The target was a PIN domain-containing protein from the TACK group.

Target sequence: MPLIELDVLLAFINRSDRYHEVASRVIGAAISDESYHLSSVALIEMSLIYRSRSMELELEEDLRLLLSLFNGRTTQLTPLEAMRSVWIRRKYGLSFFDSLHAASAMSLDSTIVSFDEAYDGVEELRRIDPREW

Starting nanobody, numbered sequentially along the chain: QVQLQESGGGLVQAGSSLRLACAATGSISGFDRQGWYRQAPGKQRGMVAIINDDGSTNYADSVKGRFTISRDNAKNTVYLQMNSLKPEDTATYYCHAKVYTRAGRGIQTQHYWGQGTQVTVSS

The two are predicted to dock like this:
Amino acid sequence: MPLIELDVLLAFINRSDRYHEVASRVIGAAISDESYHLSSVALIEMSLIYRSRSMELELEEDLRLLLSLFNGRTTQLTPLEAMRSVWIRRKYGLSFFDSLHAASAMSLDSTIVSFDEAYDGVEELRRIDPREW
Amino acid sequence: QVQLQESGGGLVQAGSSLRLACAATGSISGFDRQGWYRQAPGKQRGMVAIINDDGSTNYADSVKGRFTISRDNAKNTVYLQMNSLKPEDTATYYCHAKVYTRAGRGIQTQHYWGQGTQVTVSS
């Protein structure tokens, strides 16, 4: 299964996002396939972003929605992925969380669904642009 | 609404220095990262340098020790100091910003790109 990056999840949650319809098609396909898991790394990053903006109530509501749609299916962040993220960050210069997303995708099928072109520079990954889904 | 404008590119001889600037119009509050990417003809666009919201930086191996990224928050400007330029540094250089913005009760991820500035390094 591909890893669904936080930027797609956020576009899905926010109905006024210019990419909401595109993201909703991606999420709709993902939740109809019970093998898909919600990325725990994406939820951790989401939590930090919301907390830094005093959006804890919104965070709780949005986390409940996502967990309900995926029927509680989540990926795990393992020590191997933490180690790989260091190498990815050094080799490709990705940010802290983007390197973790890349490492998580490599533990899956090495495909990441994201609007972020930064992933195109990672030789081990294939990025799917949600606008091309 | 944010717009990014690069400046400082040009034609220089190998061994020279250039300083690129990326000025943002509008508010860049809540950014995740800003950075510089480059694309040479026939190649994919690649990361050169990034600066994260906590001030930490990352560089492509090919530019480590020669390039320095910095940010002036008062001017909403990100700089790339490029020293000891080589012909292989020849490319179009793009400024990029990844920003989280609040829209009502939600968060949006925004990616802003500049139009690019040409850097040409002759041997």

All structures and effects on binding described here were computed predictions, not measurements.

## Trial 1: R105Q and G106P

With R105Q and G106P in CDR3, recognition of the target was predicted to deteriorate sharply, so the starting design remained the parent. Binder Arg105 had formed salt bridges with target Glu61 and Asp62. The variant could not be placed reliably; proline may have distorted the loop, but neither replacement was isolated.

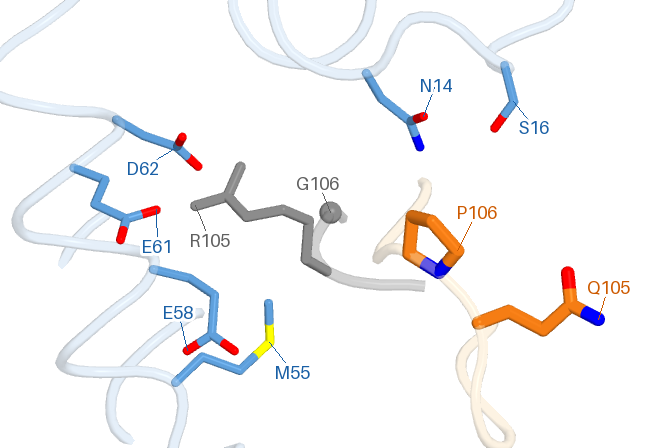
R105Q and G106P overlaid on the parent's pose near target Asn14, Glu61 and Asp62, with old side chains gray, new ones orange and target residues blue. In every panel, a dashed line is a polar contact in that particular model; some don't hold up in repeat predictions, and the text doesn't count them.

## Trial 2: R105N and T109K

When R105N and T109K went ahead, the parent was roughly matched in predicted binding. Binder Lys109 paired with target Glu5, Glu45 and Asp98, while Asn105 gave up arginine's salt bridges. The gains and losses may have cancelled, and neither replacement was kept.

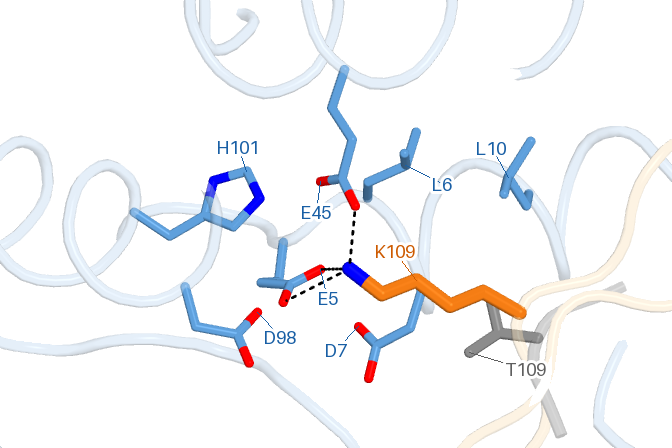
T109K near target Glu5, Asp7, Glu45 and Asp98.

## Trial 3: K98V and I107M

For K98V and I107M, the affinity prediction was a steep decline, and the pair was dropped. Binder Lys98 had bridged to target Asp98 and Asp116, while Ile107 lay against the target's hydrophobic Leu10, Ile49, Tyr50 and Met55. No dependable pose emerged, leaving lost charge pairing and disturbed packing both plausible.

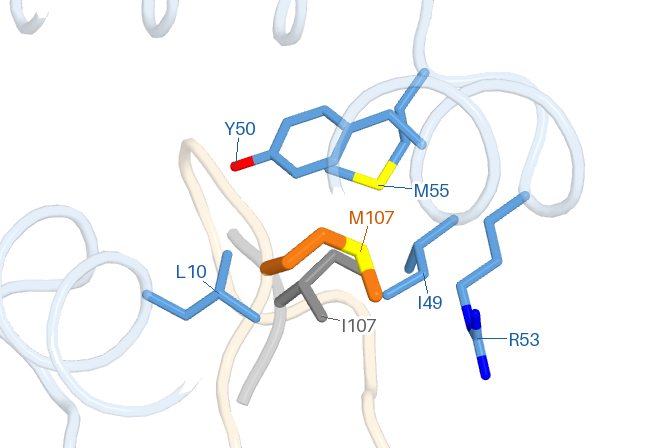
I107M near target Leu10, Ile49, Tyr50 and Met55.

## Trial 4: Y59W and R102W

The Y59W and R102W variant was modelled as a much weaker binder and discarded. Binder Tyr59 in CDR2 had made no lasting contact, whereas Arg102 met target Met55 and Glu58. Either tryptophan may have been too bulky, but the pose was too uncertain to tell.

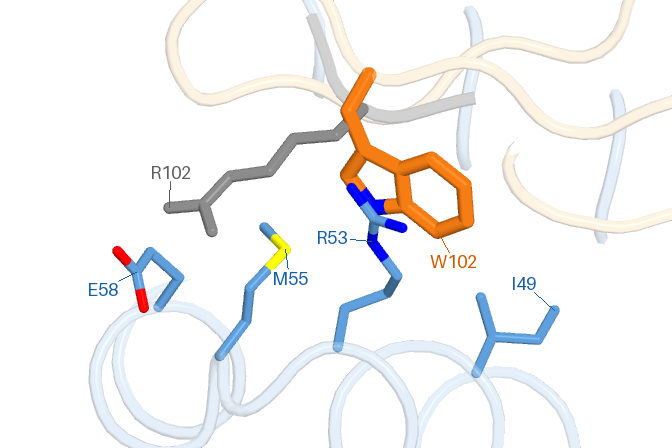
R102W near target Arg53, Met55 and Glu58.

## Trial 5: Q108S

Carrying Q108S, the binder formed a predicted interaction about as strong as that of the parent, which stayed. Binder Gln108 had rested on target Asp17; serine hydrogen-bonded to it and to Asn14. Binder Tyr100 lost a backbone hydrogen bond to target Arg53, possibly offsetting the gain.

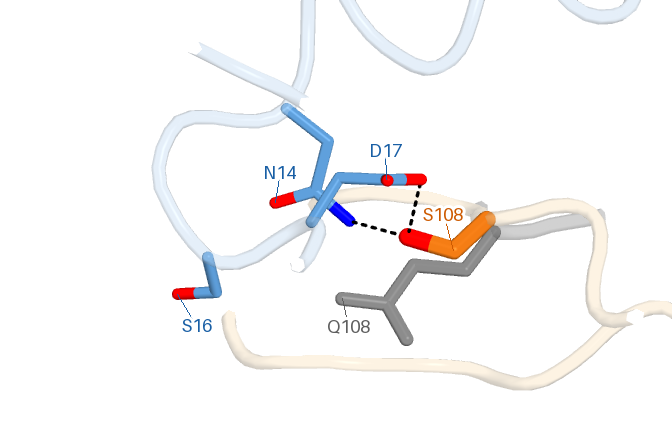
Q108S near target Asn14, Ser16 and Asp17.

## Trial 6: Y100N and I107L

The binder was changed by Y100N and I107L, and severe impairment of predicted binding followed. Binder Tyr100 had packed against target Leu10 and Ile49 and hydrogen-bonded to Glu45. Removing its ring while reshaping Ile107 probably spoiled the hydrophobic fit, although no reliable pose confirmed this. Both were rejected.

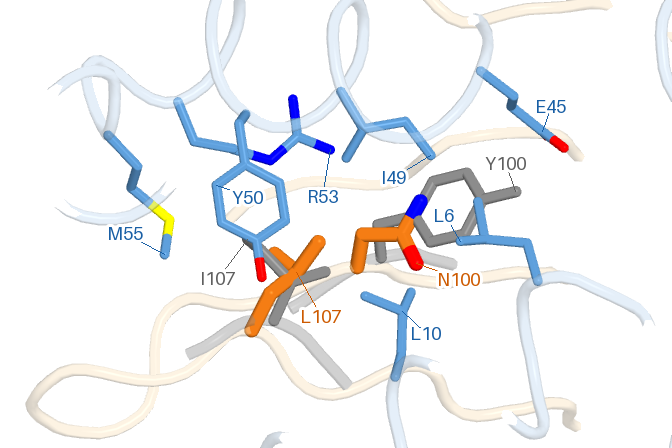
Y100N and I107L near target Leu10, Glu45, Ile49 and Tyr50.

## Trial 7: R102L and R105G

With R102L and R105G, recognition was expected to continue essentially unaltered, and the parent stood. The salt bridges to target Glu58, Glu61 and Asp62 vanished, but binder Ala103 and Gly106 gained backbone hydrogen bonds to target Asn14. Glycine may have let the loop settle differently and compensate.

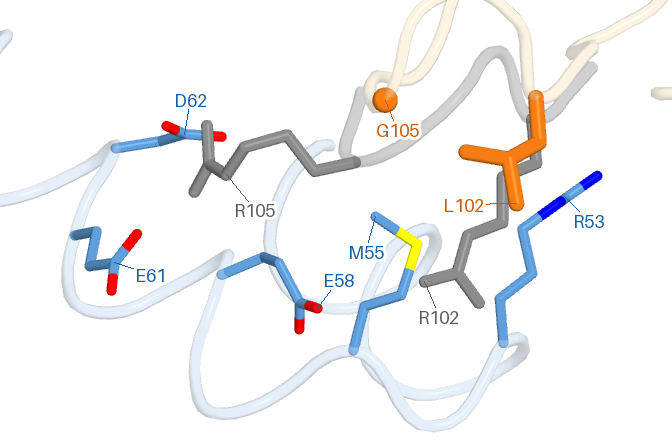
R102L and R105G near target Met55, Glu58, Glu61 and Asp62.

## Trial 8: R102L

When R102L went ahead alone, the parent remained the better predicted binder. Binder Leu102 only grazed target Arg53 and Met55, and both it and Arg105 lost contact with target Glu58. Comparison with the previous trial suggested that leucine's cost depended on the residue at binder position 105.

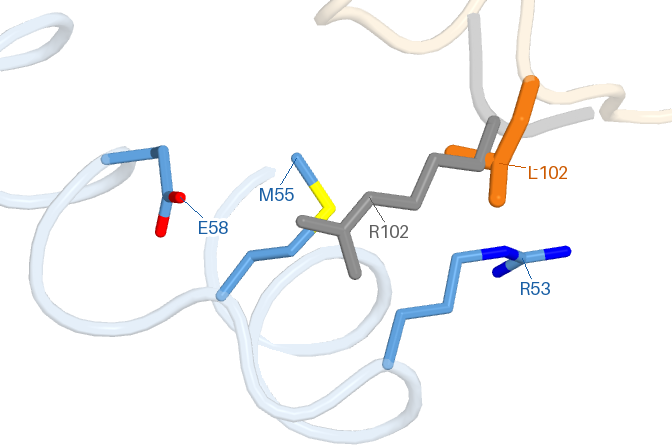
R102L near target Arg53, Met55 and Glu58.

## Trial 9: I50V

For I50V in CDR2, computed affinity showed no real departure from the parent, which was retained. Both side chains merely brushed target Gly93, so removing one carbon probably mattered little.

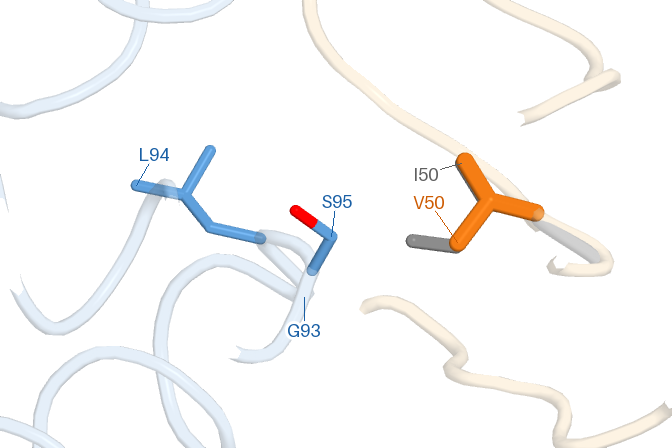
I50V near target Gly93, Leu94 and Ser95.

## Trial 10: R33N and I107F

The R33N and I107F variant was predicted to bind far more weakly and was dropped. Binder Arg33 in CDR1 had paired with target Asp98 and Asp116. Neutral asparagine could not supply that charge, and phenylalanine might have crowded the hydrophobic patch, but there was no trustworthy pose to inspect.

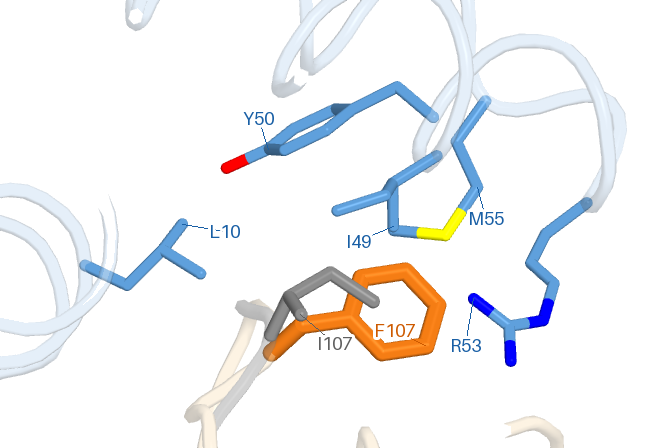
I107F near target Leu10, Ile49, Tyr50 and Met55.

## Trial 11: G106M

Carrying G106M, the binder formed a stronger predicted interaction and became the parent. Binder Gly106 had scarcely reached target Asn14 and Met55, whereas methionine packed against Asn14. Its flexible side chain probably filled unused space, as even a polar residue offers surface for packing.

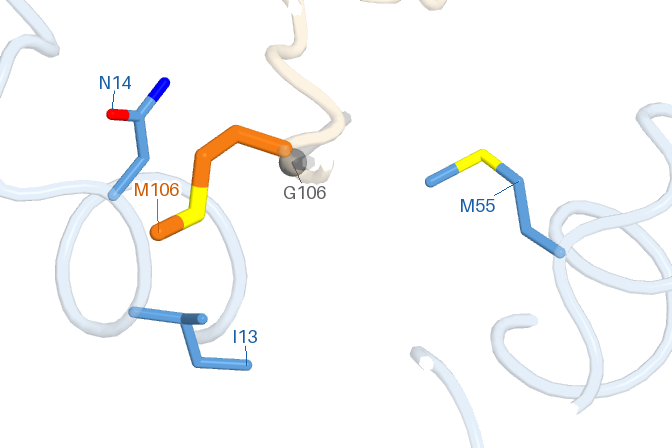
G106M near target Ile13, Asn14 and Met55.

## Trial 12: S29I and N58F

The binder was changed by S29I in CDR1 and N58F in CDR2, and predicted binding fell greatly. Binder Ile29 gained contact with target Arg53, and Phe58 spread over target Lys91, Tyr92 and Gly93. However, binder Tyr100 and Arg102 lost hydrogen bonds to target Arg53, and Tyr100 left target Leu10. This CDR3 disturbance may have outweighed the new packing, and the parent was kept.

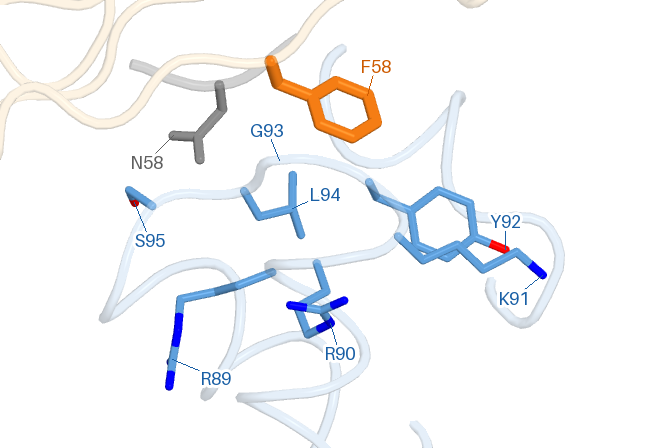
N58F near target Lys91, Tyr92 and Gly93.

## Trial 13: T109V

With T109V, predicted recognition stayed about the same, so threonine remained. Both similarly shaped residues leaned on target Asp7, suggesting that the hydroxyl was dispensable. New hydrogen bonds from binder Asn52 and Asn58 to the target's backbone brought no evident benefit.

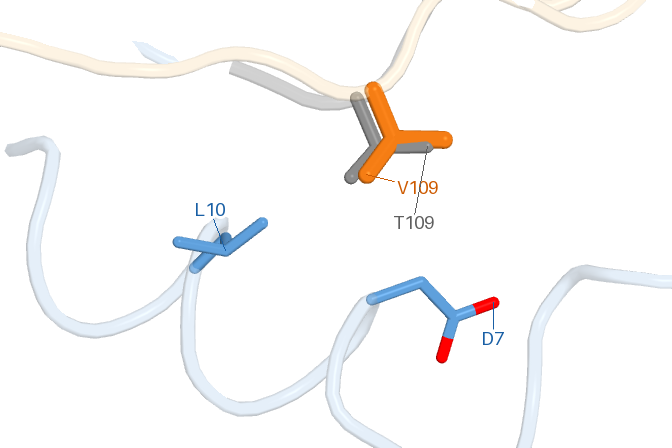
T109V near target Asp7 and Leu10.

## Trial 14: N58F and H111Y

When N58F and H111Y went ahead, the parent was outperformed in predicted binding, and both were carried forward. Binder Phe58 extended asparagine's contact with target Gly93 to Lys91 and Tyr92. Binder Tyr111 kept histidine's packing against target Asp116, added Phe115 and hydrogen-bonded to Asp7. The larger aromatic groups probably covered more surface, though neither could be credited alone.

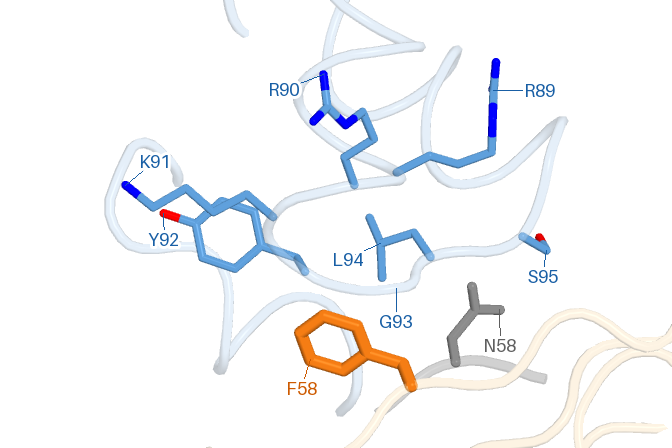
N58F beside the target stretch from Arg89 to Ser95.

## Trial 15: Q108S

For Q108S on this parent, the affinity prediction was an improvement, and serine was adopted. Binder Gln108 now only skimmed target Asn14, Ser16 and Asp17, while serine again hydrogen-bonded to Asn14 and Asp17. Binder Ile107 also gained packing against target Ile49. Unlike in trial 5, nothing was lost elsewhere, which may explain the different outcome.

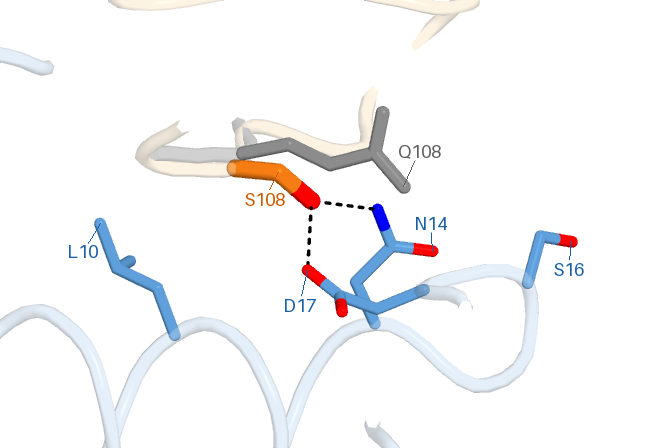
Q108S near target Leu10, Asn14 and Asp17.

## Trial 16: F58W and Y111L

The F58W and Y111L variant was a weaker predicted binder and was set aside. Binder Trp58 preserved the packing and added a hydrogen bond to the backbone of target Arg90. Binder Leu111 still met target Phe115 and Asp116 but lost Asp7, making the missing tyrosine a plausible, unproven cause.

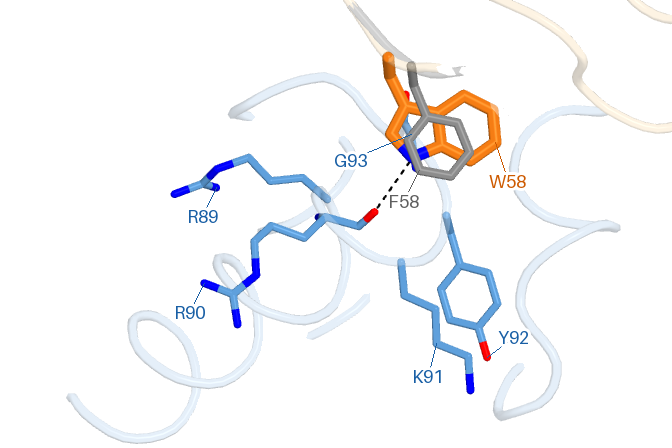
F58W near target Arg90, Lys91, Tyr92 and Gly93.

## Trial 17: S29I and R102F

Carrying S29I and R102F, the binder formed a stronger modelled interaction and became the parent. Binder Ser29 and Arg102 had hydrogen-bonded to target Arg53; both replacements packed against it instead, with Ile29 also reaching target Ile49. Arginine's long stem and flat tip can accommodate nonpolar partners. That packing, plus a new hydrogen bond from binder Asp32 to target Ser95, may have outweighed the bonds that binder Arg105 lost to target Glu58 and Asp62.

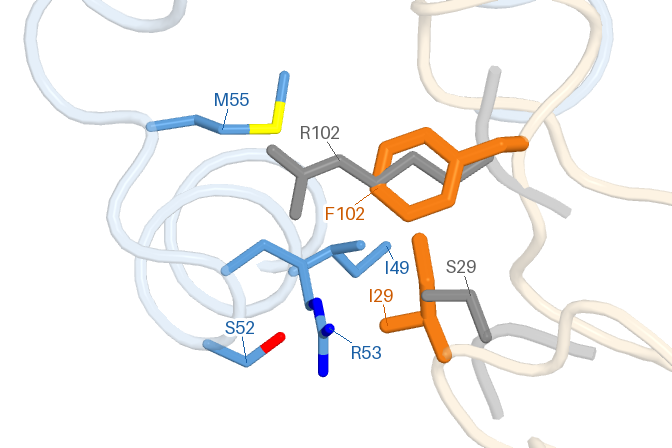
S29I and R102F near target Ile49, Arg53 and Met55.

## Trial 18: I29V and N52L

The binder was changed by I29V and N52L, and predicted binding was impaired, so neither was kept. The shorter Val29 lost target Ile49, Leu52 lacked asparagine's hydrogen bond to the backbone of target Gly93, and binder Phe58 slipped off target Lys91 and Tyr92. New bonds from binder Asp54 and Ser56 to target Arg89 apparently did not compensate.

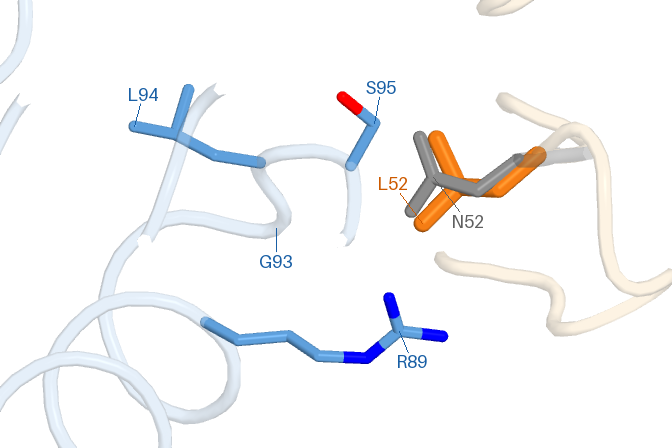
N52L near target Arg89, Gly93 and Ser95.

## The resulting design

The best design came from trial 17 and carried S29I, N58F, R102F, G106M, Q108S and H111Y. Its interface was modelled with confidence, and its predicted binding far exceeded that of the start.

Final sequence: QVQLQESGGGLVQAGSSLRLACAATGSIIGFDRQGWYRQAPGKQRGMVAIINDDGSTFYADSVKGRFTISRDNAKNTVYLQMNSLKPEDTATYYCHAKVYTFAGRMISTQYYWGQGTQVTVSS

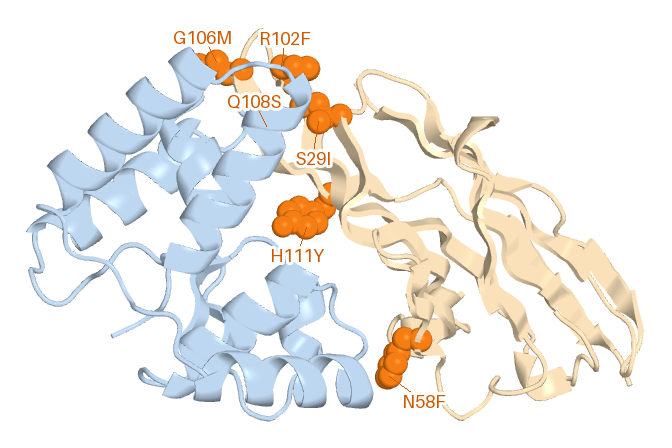
The whole final complex, with the target pale blue, the binder pale orange and side chains that differ from the start as orange spheres.

The predictions favored positive side chains at binder positions 33 and 98, facing target Asp98 and Asp116, and a hydrophobic cluster of binder Ile29, Tyr100, Phe102 and Ile107 around target Ile49, Tyr50, Arg53 and Met55. Aromatic residues suited two further surfaces: binder Phe58 over target Lys91 to Gly93, and binder Tyr111 against target Asp7, Phe115 and Asp116. Most of this evidence came from paired replacements. Only binder Met106, packing against target Asn14, and the small, polar Ser108, bonding to target Asp17, brought predicted gains as single replacements.

Binder positions 50, 105 and 109 tolerated some change, while the value of replacements at 29, 58, 102 and 108 appeared to depend on the rest of the sequence. The predictions argued against combinations that removed the charges at 33 or 98, replaced Tyr100 or Ile107, put proline at 106, or stripped hydrogen-bonding groups from Asn52 or Tyr111.